Substitutions in a minibinder against phage T4 baseplate wedge protein gp25

The starting design is a 94-residue minibinder that lays one strand alongside a strand of gp25, a baseplate wedge protein of Enterobacteria phage T4, and rests a long helix on the neighboring helical surface. All structures are computed, and every binding outcome reflects a predicted score for the interface, not a measurement.

Target sequence: ANINKLYSDIDPEMKMDWNKDVSRSLGLRSIKNSLLGIITTRKGSRPFDPEFGCDLSDQLFENMTPLTADTVERNIESAVRNYEPRIDKLAVNVIPVYDDYTLIVEIRFSVIDNPDDIEQIKLQLASSNRV

Starting design: SPRRREVMRRRVREPSGREYEIVVYQDDNLNIYAELLDEQGRFIMEMDQERNVELLRERRIEDYEEFEEILELMQELLEEYYQMMQQYYQHFAQ

Predicted starting complex, target first:
């Protein structure tokens, strides 16, 4: 049997210890997963929704400029607004690491239910040459 | 960077036929993270408990449904290990 199946049920004592935090964490987990999926999915890869995703071609990383970061920021902001409706505040910051052919994507956001609580994820889109 | 040790692993076969391996590590600072490998053992991505991700763009999973399923499995394995450690600490810490 898979170890994941053995532990699929949460211990009731453990559940009681973080009942409120677990519920909030699951909702936030879902939103963070959605953001990661939007950014990493290539447009056109979903046949019934070809606009879903972001185009992050290898050519873009080989020829990065400060304009590249601005373009990626706008693309991510647009994709998130079009495909993740649970977000209230949204700020996307893209930081190019030119020597490593890497983009660091920092997303700060709030959830509609708690608009003053700022959450964050960070996605580093690295090159295989970094190993 | 802190040394790390493998603490859990899971082999995954997707309906596409693609195979992956998910490995959970714990470092010397007791942080945990999940690493995704392709069937040749090559690194694809690494995720911490806060969903901070390092991803090799050339090897990313571009199929949304497959990526989402893998991401959920990585998160499930992280949570399972975390919960095992919390039970351990509750038992010994009183």
């Amino acid at each position: 049997a898979n170890i994941n199946k053995l532990y699929s049920d949460i211990d009731p004592e453990m559940k009681m210890d973080w009942n409120k935090d677990v519920s909030r964490s699951l909702g936030l987990r879902s939103i963070k997963n959605s953001l990661l999926g939007i950014i990493t999915t290539r447009k056109g890869s979903r046949p019934f929704d070809p606009e879903f995703g972001c185009d992050l071609s290898d050519q873009l990383f080989e020829n990065m400029t400060p304009l590249t970061a601005d373009t990626v920021e706008r693309n991510i902001e647009s994709a998130v607004r079009n495909y993740e409706p649970r977000i209230d505040k949204l700020a996307v910051n893209v930081i190019p690491v030119y020597d490593d052919y890497t983009l660091i994507v920092e997303i700060r956001f709030s959830v509609i239910d708690n608009p003053d609580d700022i959450e964050q994820i960070k996605l580093q889109l690295a090159s295989s040459n970094r190993v | 960077s802190p040394r790390r040790r493998e603490v859990m692993r899971r082999r995954v076969r997707e309906p596409s036929g693609r195979e992956y391996e998910i490995v959970v590590y714990q470092d010397d600072n007791l942080n945990i993270y999940a690493e995704l490998l392709d069937e040749q053992g090559r690194f694809i991505m690494e995720m911490d408990q806060e969903r901070n991700v390092e991803l090799l763009r050339e090897r990313r999973i571009e199929d949304y449904e497959e990526f989402e399923e893998i991401l959920e499995l990585m998160q499930e394995l992280l949570e399972e290990y975390y919960q095992m450690m919390q039970q351990y600490y509750q038992h010994f810490a009183q």

Binder Val53, Leu55 and Arg57 form backbone hydrogen bonds along target Lys122, Gln124 and Ala126. From the binder's helix, Tyr64, Phe67 and Leu71 cover the area around target Leu36 and Gly37. Substitutions always refer to the binder, and the starting design serves as the first lead.

1. Arg57Ser + Glu58Tyr + Tyr82Leu. Arg57 pairs with target Asp58 and touches Phe61, Glu58 hydrogen-bonds to target Ser127, and Tyr82 has no regular partner. The candidate ranks far lower than the start. It cannot be placed reliably on gp25, possibly because serine is too short to replace the arginine's contacts.

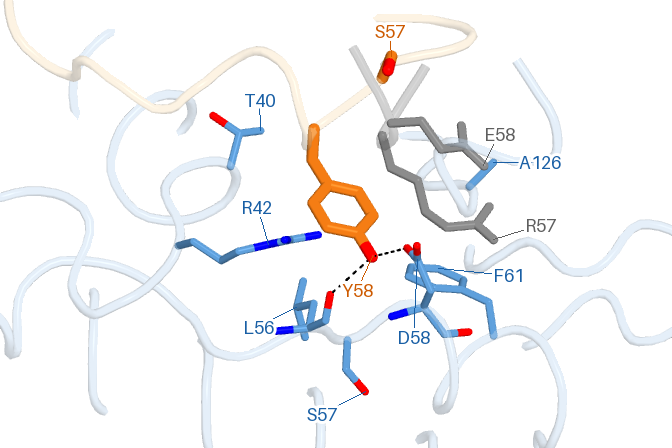
Glu58Tyr and Arg57Ser (old side chains gray, new orange) near target Asp58 and Phe61 (blue), with the old binder overlaid on the new pose. Only one of the repeated predictions is pictured each time, with dashes for its possible hydrogen bonds; some don't hold up in repeat predictions, and the text doesn't count them.

2. Glu54Ile + Arg57Glu + Tyr64Glu. Glu54 lies against target Gln124, Arg57 pairs with target Asp58, and Tyr64 rests on target Gly37, Arg46 and Phe52. Computed binding goes down sharply, and no dependable pose emerges. Likely causes are an acid facing target Asp58 and the loss of aromatic packing.

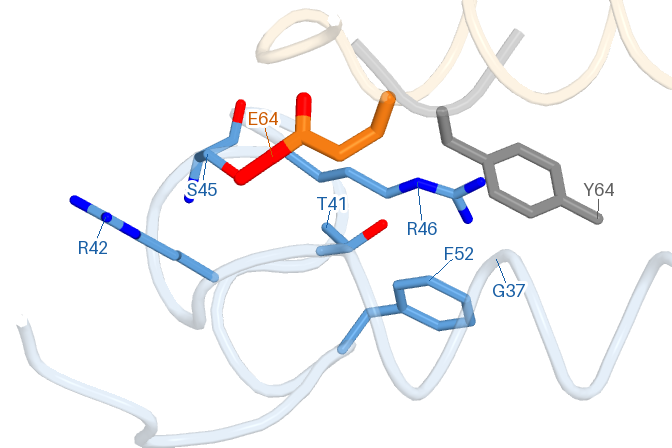
Tyr64Glu with target Gly37, Arg46 and Phe52.

3. Glu58Gln + Arg60Asn + Glu72Ser. The original residues hydrogen-bond to target Ser127, the Thr40 backbone and Asn33, respectively. This candidate is far inferior by the score. Its placement is uncertain, although the shorter side chains at binder positions 60 and 72 may fail to reach their partners.

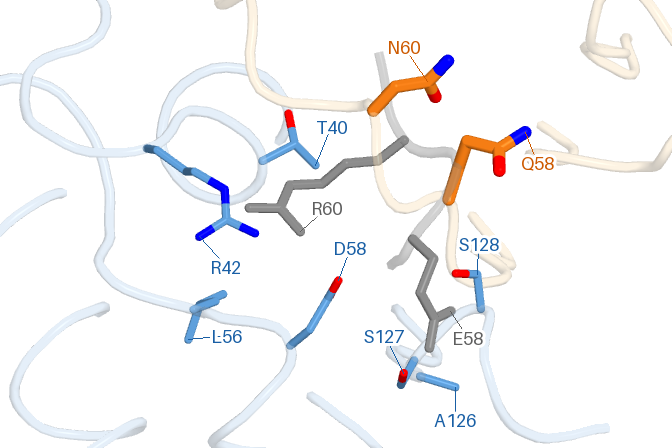
Glu58Gln and Arg60Asn with target Thr40, Arg42 and Ser127.

4. Leu56Ile + Arg57Leu + Gln75Tyr. Binder Leu56 touches target Ala126 and Ser128, Arg57 engages target Asp58 and Phe61, and Gln75 meets target Arg29 and Asn33. The set is predicted to diminish binding greatly. No trustworthy complex results, so loss of the arginine's interactions is only one possible cause.

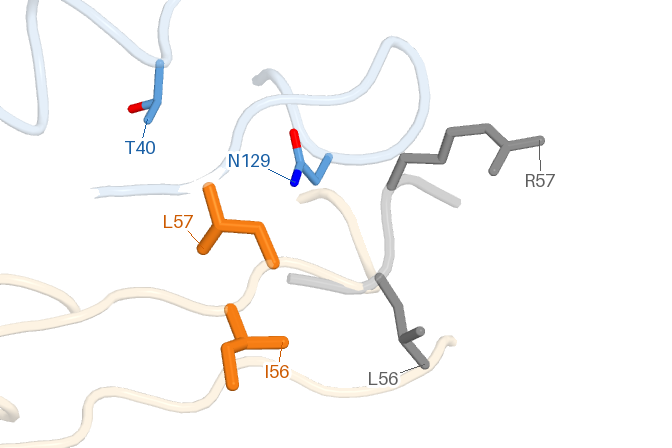
Arg57Leu and Leu56Ile with target Thr40 and Asn129, the old binder overlaid on the new pose.

5. Leu56Thr + Arg60Ser + Glu62Leu. Binder Leu56 lies over target Ala126, Arg60 bonds to the target Thr40 backbone, and Glu62 forms a salt bridge with target Arg42. The candidate ranks far below the current lead and has no well-defined pose. Leucine cannot keep that salt bridge, which may contribute.

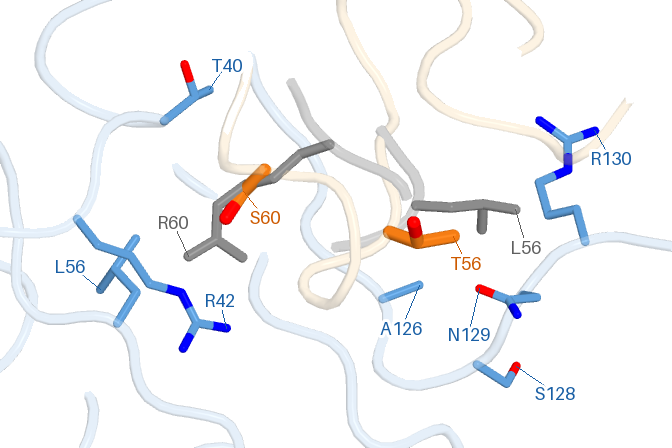
Leu56Thr and Arg60Ser with target Thr40, Ala126 and Ser128.

6. Glu50Tyr + Glu54Asn + Gln87Asn. The Glu50 backbone bonds to target Lys32, Glu54 touches target Gln124, and Gln87 makes no lasting contact. Computed binding goes down. Tyr50 bonds to target Glu13 in a shifted pose, while binder Gln75 loses its bond to target Asn33 and binder Arg60 its packing against target Thr40. The new contacts apparently do not repay these losses.

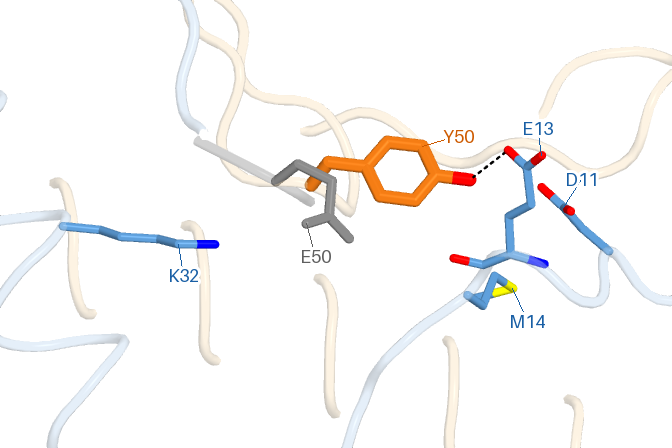
Glu50Tyr with target Glu13 and Lys32.

7. Pro2Arg + Tyr64Arg + Gln75Ile. Pro2 has no consistent partner, Tyr64 covers target Gly37, Arg46 and Phe52, and Gln75 bonds to target Asn33. By the score, the result is much inferior. Arg64 reaches instead to target Ser34, Ile38 and Lys43, and the binder moves, shedding strand contacts with target Lys122 and Gln124. The original patch probably suits a flat ring, which can lie close over glycine.

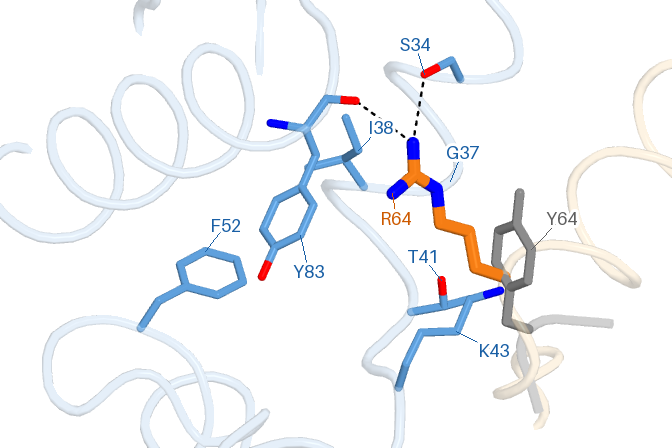
Tyr64Arg with target Ser34, Gly37, Ile38 and Phe52.

8. Glu50Asp + Leu56Trp + Glu68Gln. The Glu50 backbone bonds to target Lys32, binder Leu56 touches target Ala126 and Ser128, and Glu68 lacks a stable contact. The candidate ranks higher and becomes the current lead. In an adjusted pose, Trp56 lies against target Ser127 and Ser128, Gln68 bonds to the target Asn33 backbone, and Asp50 only grazes target Lys32. The broad ring, the new hydrogen bond or both may be responsible.

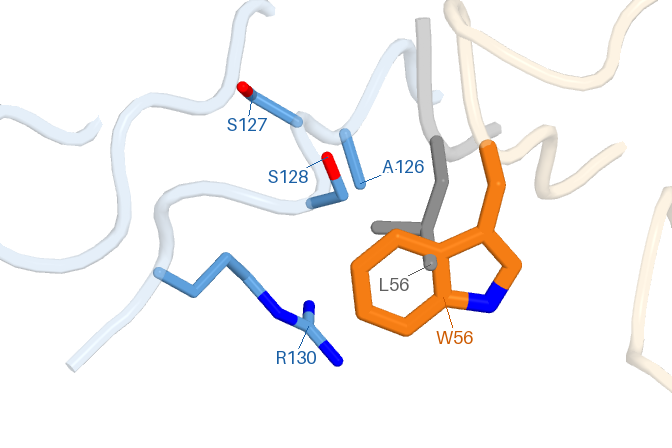
Leu56Trp with target Ala126, Ser127 and Ser128.

9. Arg57Phe + Tyr82Pro + Gln86Ser. In the current lead, Arg57 touches target Phe61 and shares a backbone bond with Ala126, while the other two have no regular partners. Computed binding is essentially unchanged, and the lead stays. Phe57 keeps the backbone bond and nestles against target Leu56, Phe61 and Leu125, suggesting that an aromatic ring can stand in for arginine here.

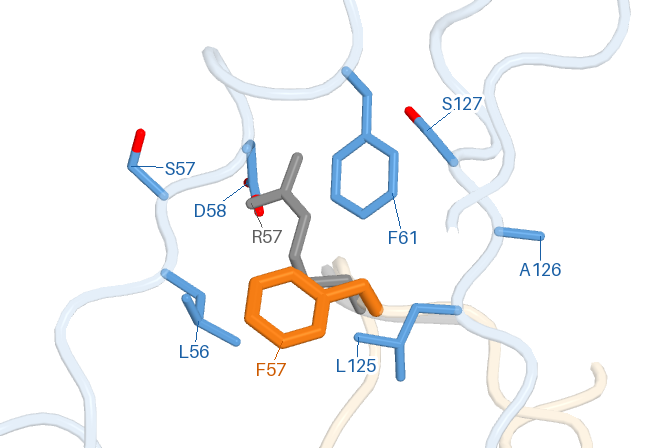
Arg57Phe with target Leu56, Phe61 and Leu125.

10. Leu30Gly + Arg51Gln + Leu78Met. Neither leucine consistently touches gp25, whereas Arg51 bonds to target Asn33 and lies against the positively charged Arg29 and Lys32. The combination is predicted to boost binding greatly and is carried forward. Gln51 keeps those contacts and adds a hydrogen bond to the target Arg29 backbone. Relief of charge repulsion is a plausible reason, although this substitution is not tested alone.

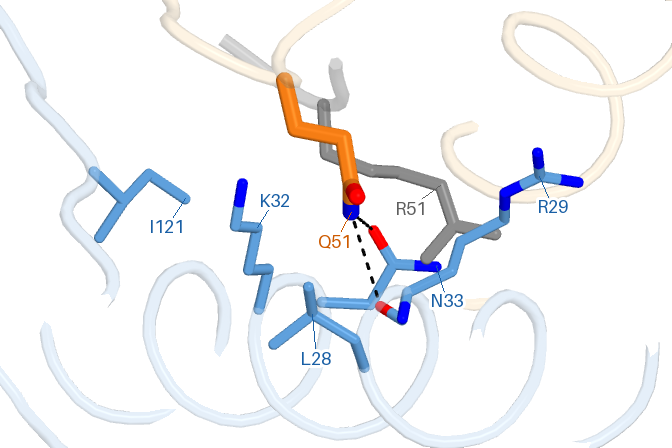
Arg51Gln with target Arg29, Lys32 and Asn33.

11. Asn52Leu + Tyr64Glu + Gln68Glu. Asn52 and Gln68 bond to the target backbone at Lys122 and Asn33, and Tyr64 covers target Gly37. Computed binding falls steeply, leaving no credible pose. Neither leucine nor glutamate can donate a side-chain hydrogen bond as the amides can, which may compound the loss of the ring.

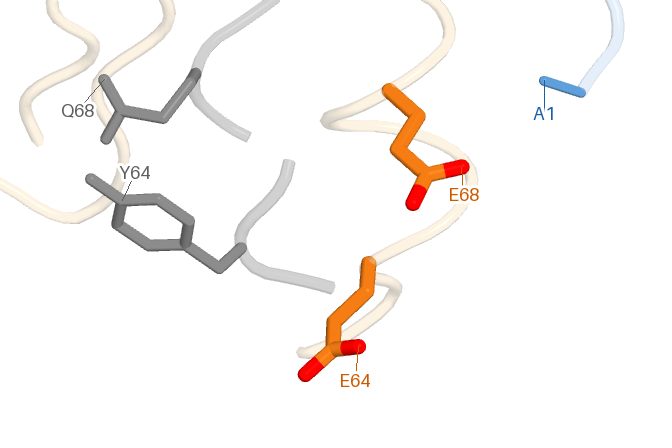
Tyr64Glu and Gln68Glu with target Ala1, the old binder overlaid on the new pose.

12. Asn52Trp + Trp56Asn + Gln94His. Asn52 bonds to the target Lys122 backbone, Trp56 spans target Ala126 to Ser128, and Gln94 has no fixed partner. The candidate is inferior by the score. Trp52 touches target Gln120 and Lys122 without the hydrogen bond, and Asn56 trades packing for a bond to the target Ser128 backbone. Binder Gln51 also loses its bonds to target Arg29 and Asn33, so the cost may be spread over several sites.

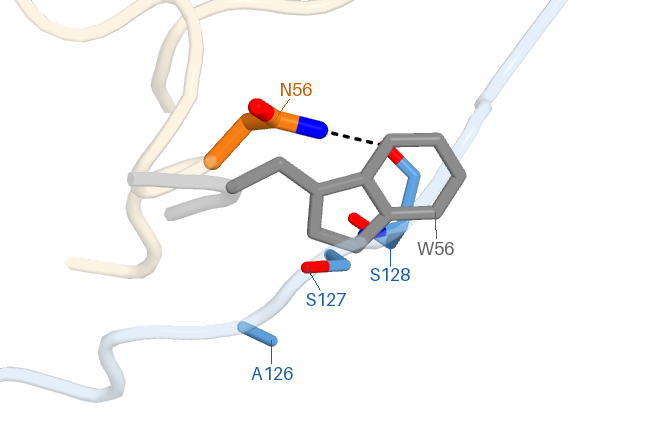
Trp56Asn with target Ala126, Ser127 and Ser128.

13. Glu62Asp + Leu71Trp + Gln90Met. Glu62 pairs with target Arg42, Leu71 fits against target Asn33 and Leu36, and Gln90 makes no persistent contact. This set ranks far lower. Its position on gp25 is unresolved, but tryptophan may be too bulky where the binder and target helices meet.

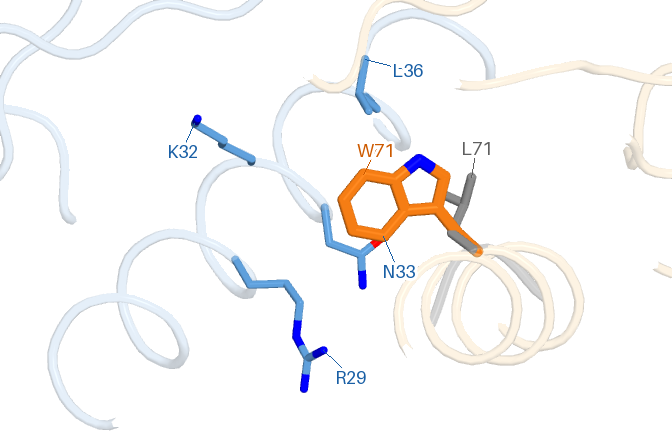
Leu71Trp with target Asn33 and Leu36, the old binder overlaid on the new pose.

14. Glu54Gln + Arg57Phe + Glu79Trp. In the current lead, these residues form salt bridges with target Arg130, Asp58 and Arg29, respectively. The candidate is slightly superior by the score and takes over as the current lead. Gln54 still touches target Gln124, Phe57 meets target Leu56, Ser57 and Phe61, and Trp79 rests on target Trp18 and Val22. Added nonpolar packing seems to just outweigh the lost charge pairs.

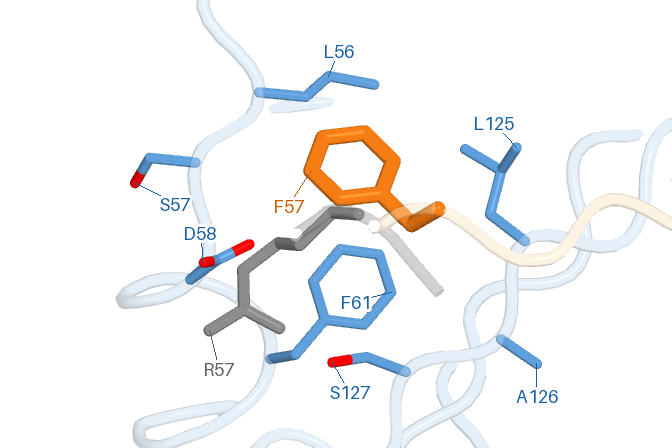
Arg57Phe with target Leu56, Ser57 and Phe61.

15. Gln49Ala + Val53Leu + Tyr64Glu. Gln49 touches target Trp18, Val53 sits against target Leu36 and Leu123, and Tyr64 covers target Gly37, Arg46 and Phe52. The substitutions are predicted to diminish binding. The pose shifts, Ala49 is out of contact with target Trp18, and Leu53 retains the valine's partners. Glu64 forms a salt bridge with target Arg46 but leaves Gly37, and binder Glu65 loses its own bridge to that arginine, so the acid probably adds little in exchange for the ring.

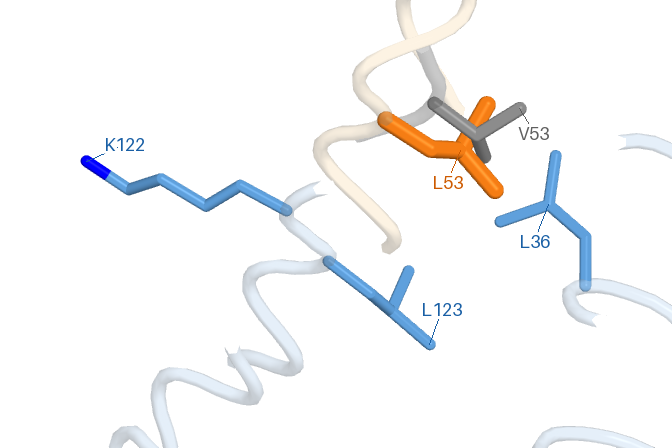
Val53Leu with target Leu36, Lys122 and Leu123.

16. Val53Met + Gln83Ser + Tyr89Glu. Val53 contacts target Leu36 and Leu123, Gln83 has no regular partner in this lead, and Tyr89 touches target Tyr7. The candidate ranks far lower and yields no reliable arrangement. Methionine may crowd the paired strands, or the lost aromatic contact may matter.

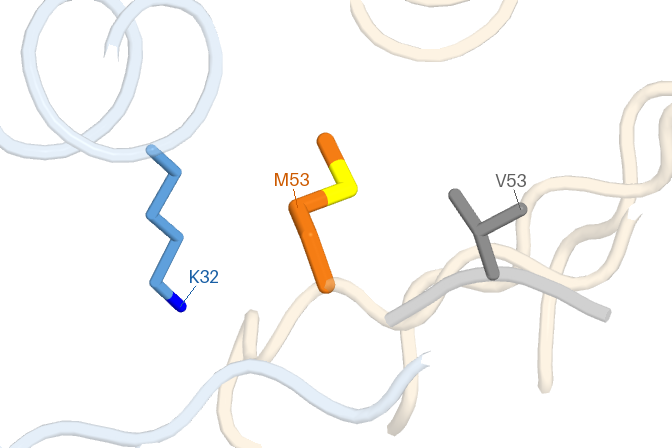
Val53Met with target Lys32, the old binder overlaid on the new pose.

17. Gln49Met + Trp56Ile + Arg60Gln. Gln49 touches target Trp18, Trp56 spans target Ala126 to Ser128, and Arg60 bonds to the target Thr40 backbone near Arg42. The candidate ranks about level with the current lead, which is retained. The pose moves and Met49 loses contact, but Ile56 still touches target Ser128 and Gln60 preserves the bond to target Thr40. Position 60 therefore appears not to need a charge.

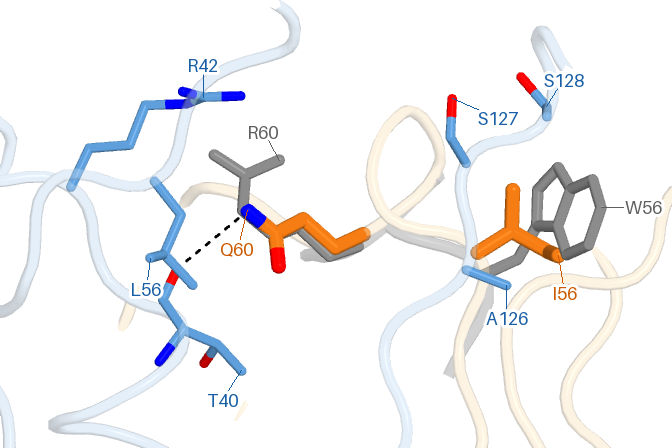
Trp56Ile and Arg60Gln with target Thr40, Arg42 and Ser128.

18. Gln49Lys + Glu62Asp + Trp79Glu. Gln49 and Trp79 both touch target Trp18, and Glu62 pairs with target Arg42. Computed binding holds about steady, so the lead is kept. Lys49, Asp62 and Glu79 form salt bridges with target Asp17, Arg42 and Arg29, respectively, perhaps offsetting the hydrogen bonds lost by binder Gln75. The tolerance of Asp62 here points toward Leu71Trp as the likelier liability in candidate 13.

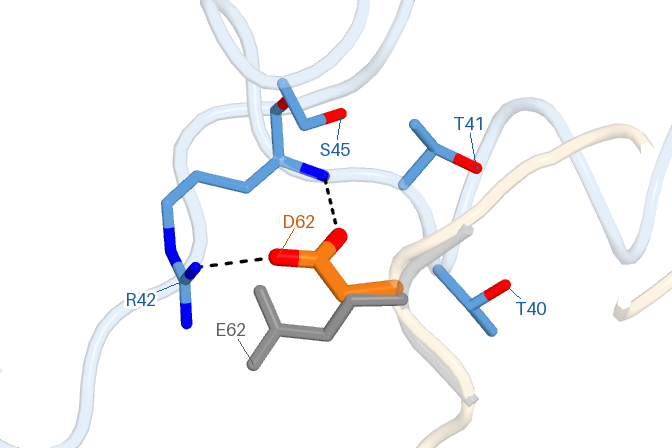
Glu62Asp with target Arg42 and Ser45.

The best design overall is candidate 14, which ranks far higher than the start and has a confidently predicted interface. It accumulates the substitutions of candidates 8, 10 and 14: Leu30Gly + Glu50Asp + Arg51Gln + Glu54Gln + Leu56Trp + Arg57Phe + Glu68Gln + Leu78Met + Glu79Trp.

Final design: SPRRREVMRRRVREPSGREYEIVVYQDDNGNIYAELLDEQGRFIMEMDQDQNVQLWFERRIEDYEEFQEILELMQELMWEYYQMMQQYYQHFAQ

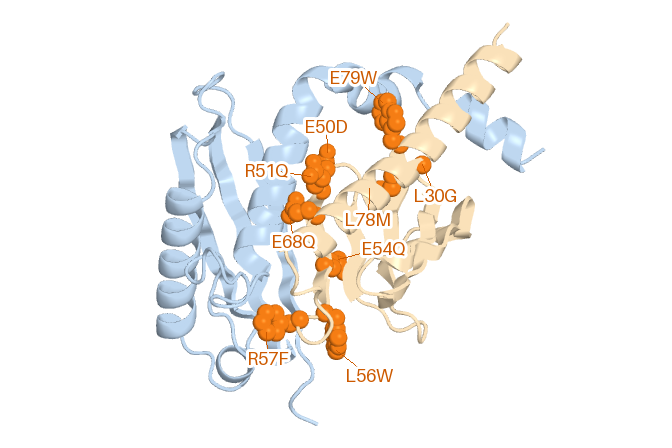
The final complex, with the target pale blue, the binder pale orange and side chains that differ from the start as orange spheres.

Because the substitutions come in groups, preferences at single positions are inferences. The predictions favor a binder strand paired with target Lys122 to Ala126, carrying a hydrogen-bonding Asn52, a compact Val53 and a nonpolar Leu55. Beyond these, they favor tryptophan or another sizable nonpolar residue at binder position 56, phenylalanine or arginine at 57, a long hydrogen-bond donor at 60, and an acid at 62 facing target Arg42. Near target Arg29, Lys32 and Asn33, neutral amides suit binder positions 51 and 68. On the binder helix, the best-ranked designs keep Tyr64, Phe67 and Leu71 over the area around target Leu36 and Gly37, while position 79 accepts tryptophan or glutamate. The predictions argue against a positive charge at binder position 51, a charged replacement for Tyr64, small polar residues at 56 or 60, and added bulk at 53 or 71.